The target is a DUF2922 domain-containing protein from Staphylococcus, possibly a single domain of it: MSKTLELIFLNAANKPVKLQIPDLTQDVSEESARNAMNTLLETNALNPTAGKPVAVKSAQIIEKETHIIF

The starting binder is an antibody Fv: VH: EVQLVESGGGLVQPGGSLRLSCAASGFIFKLFAIHWVRQAPGKGLEWVASINLFDGDIYYADSVKGRFTISADTSKNTAYLQMNSLRAEDTAVYYCARDRSIGSFRRLSALEYWGQGTLVTVSS VL: DIQMTQSPSSLSASVGDRVTITCRASQSISNLLAWYQQKPGKAPKLLIYSASSLQSGVPSRFSGSRSGTDFTLTISSLQPEDFATYYCQQSYSNPWTFGQGTKVEIK

The predicted pose of the binder on its target:
């Protein structure tokens, strides 16, 4: 089972911009997620085709489990 | 709160080996770079090595290249400096520090958080 | 390697003085210069990044500026807690390099 941290921003058109961090092995606090997201905004590090992020929206952990039937 | 704690310093003879640890907490480890910086007694600061935990990029100072290895265990939020073939001139306090820059982007790089340091003495 | 030359190596000043420390890069480093403060027995503390940006929690009496390859750290009104050694550091290219340090002492 793998965990992915998904950081969700909004661009100027109020559309989501997502950054995924795969293979996460640590717990993530609200504070650490917010600090990382604010740093990403401050640095203008993301340049997606839909427009750069301007605001923090949310952060979430995505866990995927695969059950092989055959 | 961001914390970095170095350990593993001590007295070692020339030609010996030592592994330093940098235990990190309070931030998303995989997003940042960790650096080692040393300071010989009564001397200035010298950058030693870095590992970017987001993209895996590793760099060394020429003075340690081939002798020192930087690594990390993301499951333990810990960076390491393996020091081999130690020389008297490697005697220093070794600090680990977190880069201010995030991901692969280095535009605002600076050493924002520092540990307390661990002393390595190389003496016969 | 990019050489960072700090001046002066030491200075004496009184509380309330304006103190200026300079750092020259051996080549262009854009604005990728940081300033650190270090007190005896303690780890360095980041003051300024990107030549002129003040680190969070650092008093506004500290400022940084750039003119070409010359960089300046200014303390507008020196306080008792500011007696320390100051280092500049470039992050433009590997290996990162520090200046030799400037010791600020009480007069």
């Amino acid at each position: 089972m793998s965990k992915t941290l998904e950081l969700i921003f909004l661009n100027a058109a109020n559309k989501p911009v997502k950054l995924q961090i795969p293979d996460l092995t640590q717990d993530v606090s609200e504070e650490s997620a917010r600090n990382a997201m604010n740093t990403l905004l401050e640095t203008n590090a993301l340049n997606p085709t839909a427009g750069k992020p301007v605001a923090v929206k949310s952060a979430q952990i995505i866990e995927k489990e695969t059950h092989i039937i055959f | 709160e961001v914390q970095l704690v170095e350990s593993g310093g001590g007295l070692v003879q020339p030609g010996g080996s030592l592994r330093l640890s940098c235990a990190a907490s309070g931030f998303i480890f995989k997003l940042f770079a960790i650096h080692w910086v040393r300071q010989a007694p009564g001397k200035g600061l010298e950058w030693v090595a870095s590992i970017n935990l987001f993209d895996g990029d590793i760099y060394y100072a020429d003075s340690v290249k081939g002798r020192f290895t930087i690594s990390a265990d993301t499951s333990k939020n810990t960076a390491y400096l393996q020091m081999n073939s130690l020389r008297a001139e490697d005697t220093a306090v070794y600090y680990c520090a977190r880069d201010r820059s995030i991901g692969s982007f280095r535009r605002l790089s600076a050493l924002e958080y520092w540990g307390q340091g661990t002393l390595v003495t190389v003496s016969s | 390697d990019i050489q960072m030359t700090q001046s002066p190596s030491s200075l004496s000043a009184s509380v309330g003085d304006r103190v200026t420390i300079t750092c020259r890069a051996s080549q262009s480093i854009s604005n990728l210069l940081a300033w650190y403060q270090q007190k005896p027995g303690k780890a360095p503390k980041l003051l300024i990044y990107s030549a002129s940006s003040l680190q969070s929690g650092v008093p506004s009496r500290f400022s940084g500026s750039r003119s070409g390859t010359d960089f300046t750290l200014t303390i507008s009104s020196l306080q008792p807690e500011d007696f320390a050694t100051y280092y500049c550091q470039q992050s433009y290219s590997n290996p990162w390099t520090f200046g030799q340090g400037t010791k600020v002492e009480i007069k």

The target site combines helical residues (S32, A33, N35, A36, T39, L40, T43), hydrophobic strand residues (L5, L7, L19, I21) and loops (T25, Q26, V28, A45, L46). Nothing here is assayed: structures and effects on binding are all model predictions. Numbering is sequential along each chain, not an antibody scheme. Each step mutates the incumbent, the best design so far.

What follows from VH I to Y at position 28 and VL Y to R at position 49?

Prediction: The variant underperforms in silico, so the start remains the incumbent. Neither design docks reliably, leaving no contacts to explain the difference.

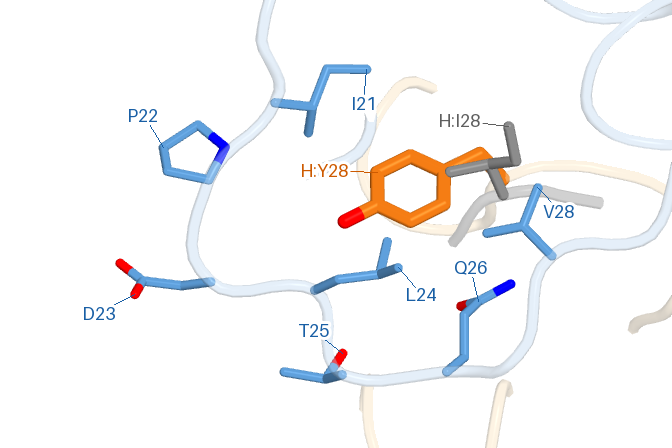
VH I to Y at position 28 near target I21, Q26 and V28, with the old side chain gray, the new orange and target residues blue. Dashes in these pictures mark polar contacts in a single prediction; some don't hold up in repeat predictions, and the text doesn't count them.

What about VH F to W at position 27 and L to I at position 108?

Prediction: Predicted affinity is essentially unchanged, and neither mutation is kept. Both preserve side-chain character, and the binder's placement stays uncertain.

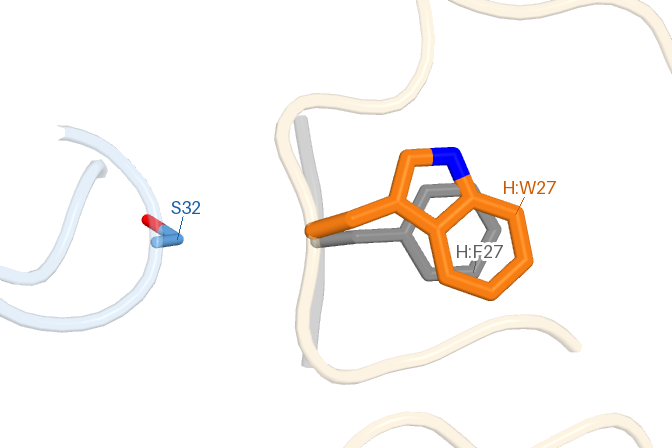
VH F to W at position 27 near target S32.

How does the binder fare with VH F to Y at position 32 and F to D at position 105?

Prediction: The modelled interface improves greatly, and both mutations carry forward. A defined pose emerges, with VH Y32 grazing target A36 and VH D105 resting against target A45. More polar groups may suit these spots better than phenylalanine, but the credit cannot be divided.

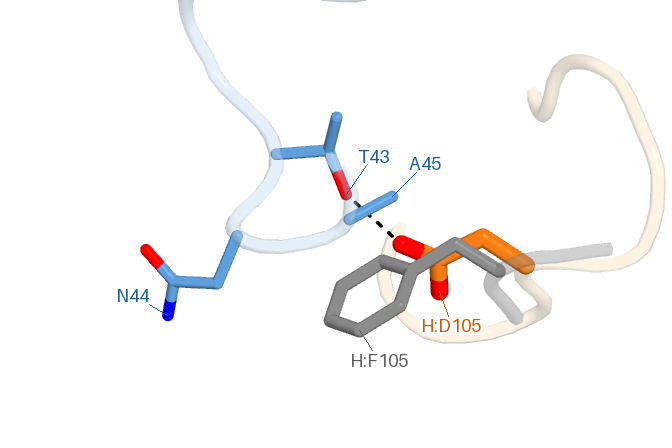
VH F to D at position 105 near target T43, N44 and A45.

What if VH takes Y to F at position 32, R to K at position 100 and D to R at position 105, and VL takes P to T at position 95?

Prediction: Predicted affinity falls sharply; the incumbent stays. No reliable pose remains. Possible causes include reversing the charge beside target A45 and disturbing the salt bridge from VH R100 to target E42.

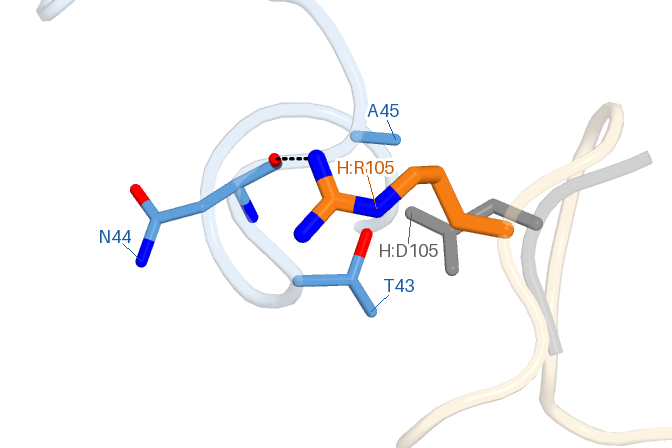
VH D to R at position 105 near target T43, N44 and A45.

What comes of VH Y to F at position 32 and D to Y at position 105, plus VL L to K at position 32?

Prediction: The variant is far less likely to bind, by the model, and is dropped. Docking again becomes uncertain when VH Y32 and D105 are both replaced, suggesting that at least one matters.

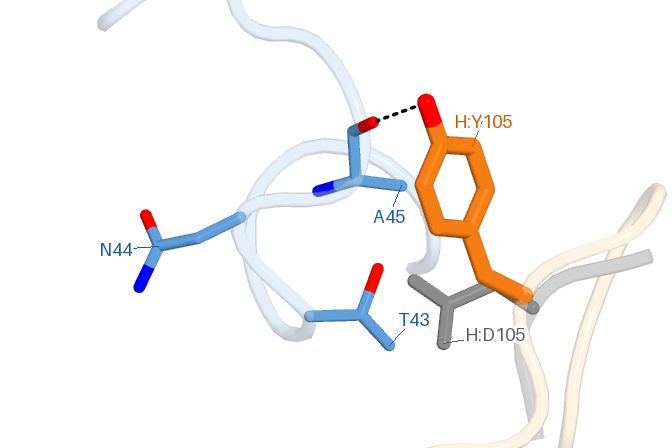
VH D to Y at position 105 near target T43, N44 and A45.

How do VH I to V at position 28 and R to Q at position 100 compare?

Prediction: The pair underperforms in silico and is discarded. The pose is unresolved. Valine may fall short of target V28 and S32, which isoleucine reaches, and neutral glutamine cannot form a salt bridge with target E42.

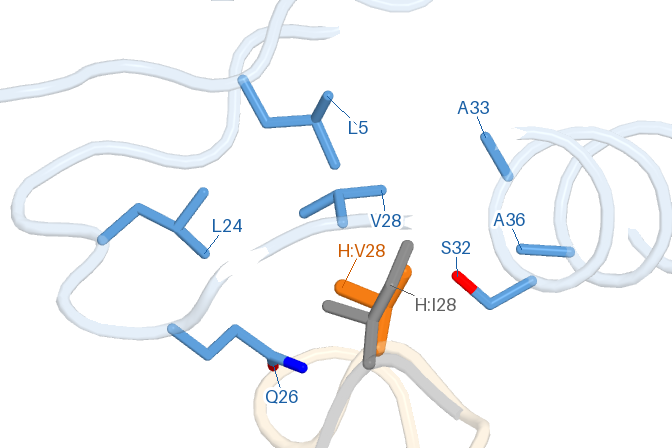
VH I to V at position 28 near target L5, V28 and S32.

What happens with VH F to Y at position 27 and I to L at position 28?

Prediction: Predicted affinity falls, and the incumbent holds. VH Y27 keeps the backbone hydrogen bond to target Q26, while VH L28 retains target V28 and S32 and adds L5. These contacts do not explain the loss.

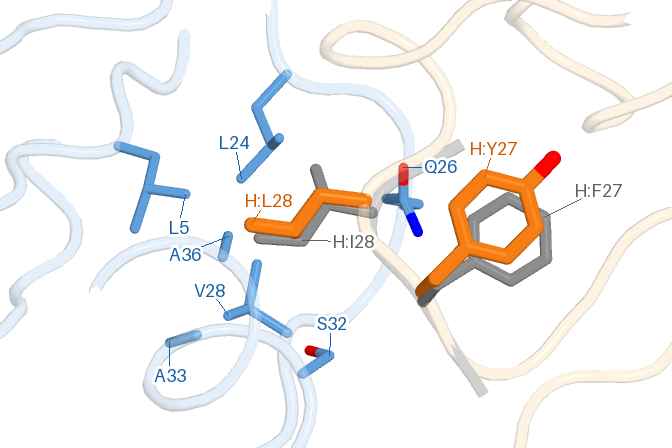
VH F to Y at position 27 and I to L at position 28 near target L5, Q26 and V28.

And VH I to S at position 28 with I to V at position 102?

Prediction: The modelled interface deteriorates severely, so neither is kept. In the incumbent, VH I102 lies against target A36, T39 and L40. Shrinking both isoleucines probably removes nonpolar packing, and no dependable pose survives.

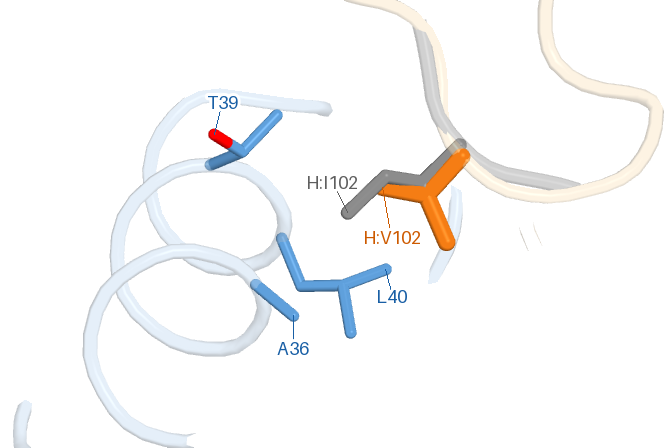
VH I to V at position 102, overlaid on the earlier pose, near target A36, T39 and L40.

What results from VH K to I at position 30 and R to L at position 100?

Prediction: The variant underperforms badly in silico and is dropped, its placement uncertain. VH K30 contacts target I21 and hydrogen-bonds to the target backbone at P22 and D23. Hydrocarbon side chains can reproduce neither those bonds nor VH R100's salt bridge.

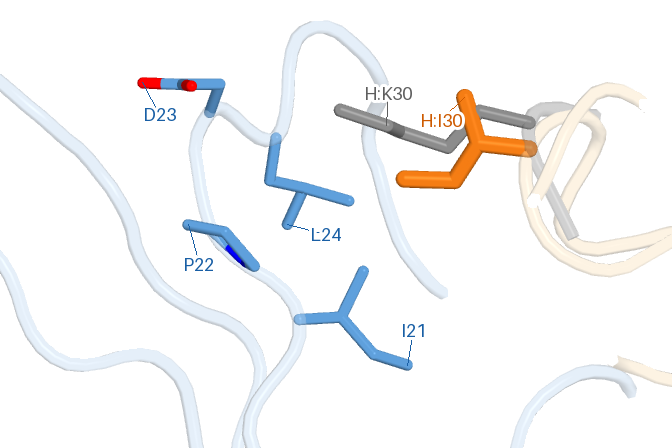
VH K to I at position 30 near target I21, P22 and D23.

What about VH D to E at position 57 and L to F at position 111, with VL Y to R at position 49?

Prediction: Predicted affinity rises, giving a new incumbent. VL position 49 loses its hydrogen bond to target E42, and none of the new residues touches the target consistently, so the gain is unexplained.

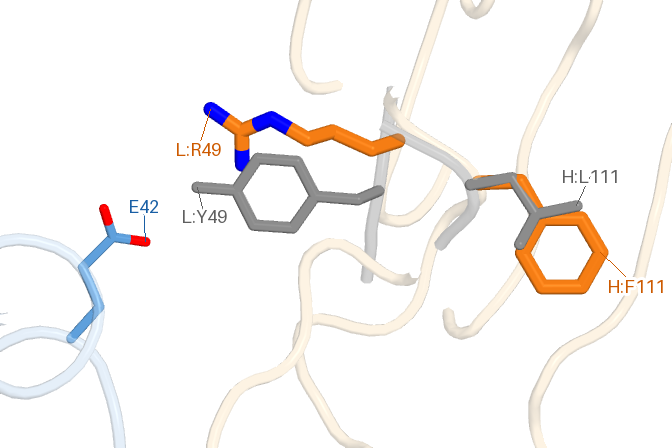
VL Y to R at position 49 and VH L to F at position 111, with target E42.

What if VH takes K to V at position 30, and VL takes L to A at position 32, N to D at position 94 and P to L at position 95?

Prediction: The design is more likely to bind, by the model, and all four carry forward. VH V30 gives up lysine's hydrogen bonds and only brushes target I21 and Q26; the VL positions make no lasting contact. Elsewhere, VH F54 settles onto target L40 and A45, VH I102 gains a backbone hydrogen bond to target T43, and VH L108 leaves target E42. This reseating may outweigh the lost bonds.

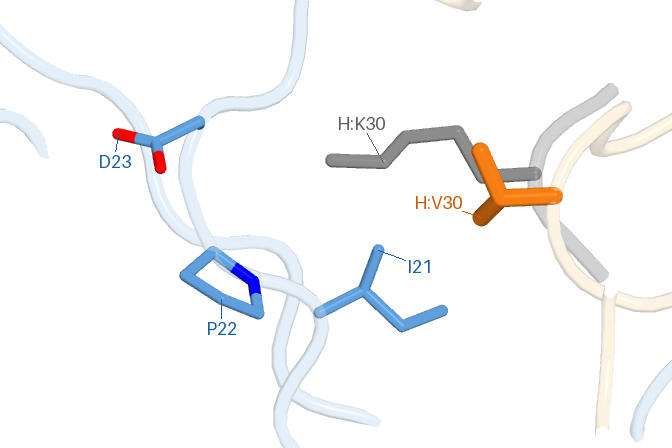
VH K to V at position 30 near target I21, P22 and D23.

How does VH respond to Y to T at position 32, R to H at position 100, G to W at position 103 and L to Q at position 108?

Prediction: The modelled interface deteriorates markedly; the incumbent stays. VH H100 meets target T39 instead of pairing with E42. VH W103 reaches target L40 while VH F54 loses target L40 and A45, suggesting that the bulky tryptophan displaces it.

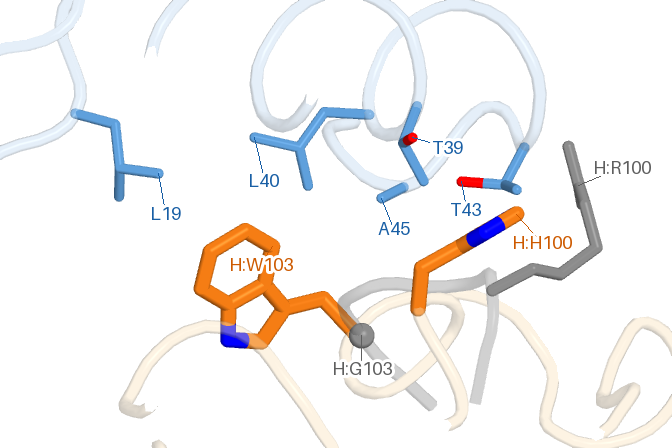
VH R to H at position 100 and G to W at position 103 near target T39 and L40, with the old binder overlaid on the new pose.

What follows from VH R to G at position 100, I to L at position 102, G to Q at position 103 and L to F at position 108?

Prediction: Predicted affinity falls steeply, and the set is discarded. The salt bridge disappears, VH L102 loses isoleucine's hold on the helix, and VH F54 and N77 lose their packing. Side-chain shape may matter at position 102, though this step does not isolate it.

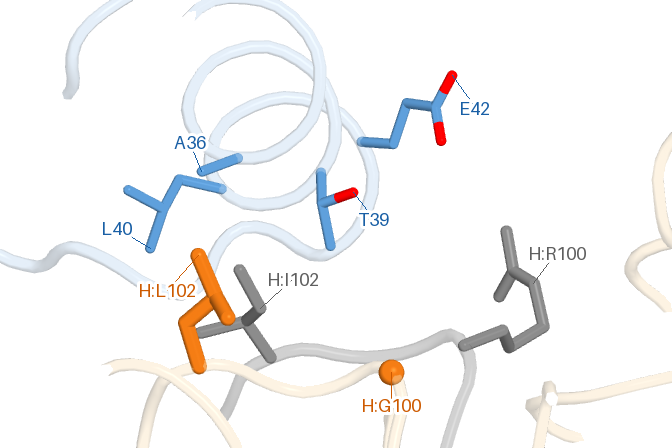
VH I to L at position 102 and R to G at position 100 near target A36, T39, L40 and E42.

And VH G to V at position 26, Y to E at position 32 and R to K at position 100?

Prediction: The variant is much less likely to bind, by the model, and is not kept. Its pose is undefined. A new charge near target A36 may be costly, or lysine may substitute poorly for arginine opposite target E42.

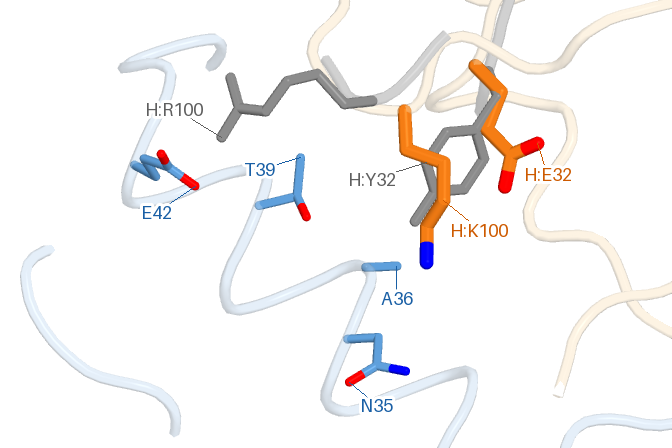
VH R to K at position 100 and Y to E at position 32, overlaid on the earlier pose, near target A36 and E42.

What comes of VH F to L at position 27, I to S at position 28, F to W at position 54 and I to Q at position 102?

Prediction: The set underperforms heavily in silico, leaving the incumbent in place. Docking is unreliable, plausibly because polar residues replace the isoleucines covering target L5, V28, A36 and L40.

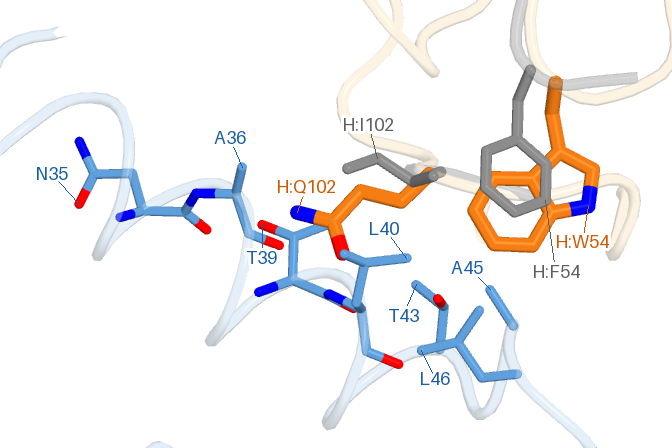
VH I to Q at position 102 and F to W at position 54, overlaid on the earlier pose, near target A36, L40 and A45.

What happens with VH F to L at position 27, L to V at position 31 and S to T at position 101?

Prediction: Predicted affinity falls sharply, and none is retained. The model cannot settle on a pose. Valine may miss target I21, which VH L31 reaches, and threonine may crowd target T39 and T43, which VH S101 skims.

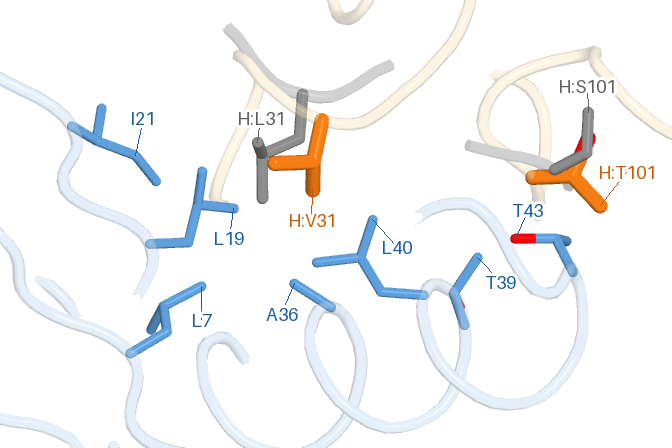
VH L to V at position 31 and S to T at position 101 near target I21, T39 and T43.

What about VH R to K at position 106 and VL R to Y at position 49?

Prediction: The modelled interface improves, and both are kept. In the incumbent, VL R49 by now forms a salt bridge with target E42. The restored tyrosine has no stable target contact, nor does either residue at VH position 106, so contacts do not account for the gain.

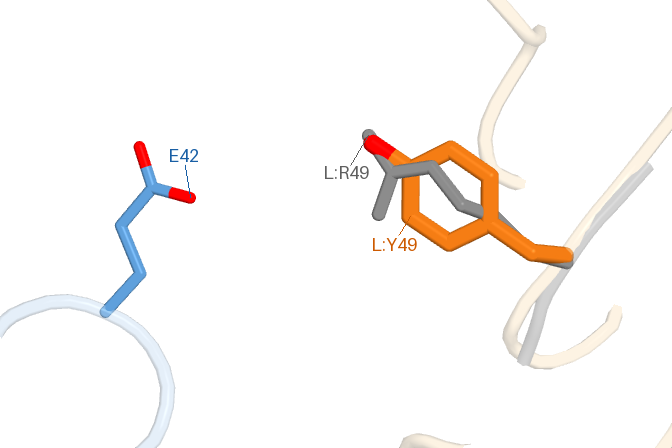
VL R to Y at position 49 with target E42.

This is the best design overall, far outperforming the start in silico: VH: EVQLVESGGGLVQPGGSLRLSCAASGFIFVLYAIHWVRQAPGKGLEWVASINLFDGEIYYADSVKGRFTISADTSKNTAYLQMNSLRAEDTAVYYCARDRSIGSDKRLSAFEYWGQGTLVTVSS VL: DIQMTQSPSSLSASVGDRVTITCRASQSISNALAWYQQKPGKAPKLLIYSASSLQSGVPSRFSGSRSGTDFTLTISSLQPEDFATYYCQQSYSDLWTFGQGTKVEIK

It carries the new residues VH V30, Y32, E57, D105, K106 and F111, and VL A32, D94 and L95.

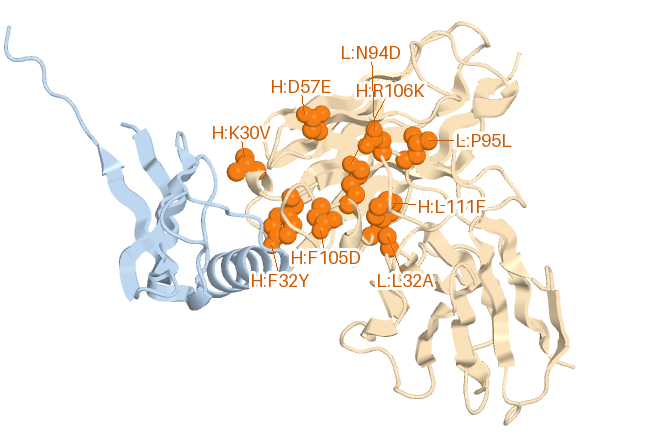
The final complex, with the target pale blue, the binder pale orange and side chains differing from the start as orange spheres.

Against this target, the predictions favor a largely nonpolar interface carried by VH. They favor isoleucine at position 28 against target L5 and V28, leucine at 31 against I21, phenylalanine at 54 against L40 and A45, isoleucine at 102 against A36, T39 and L40, and leucine at 108 against T43. Backbone hydrogen bonds link VH F27 and F29 to target Q26, VH T74 to target T25, and VH I102 to target T43, while VH N77 rests on target Q26.

They also favor keeping VH Y32 and D105 together, and keeping VH R100: every variant replacing it loses, although its salt bridge is not among the final contacts. The changes to avoid are shrinking or reshaping the VH isoleucines, making them polar, and adding bulk at VH G103. Because mutations always come in groups, each single-position preference remains an inference.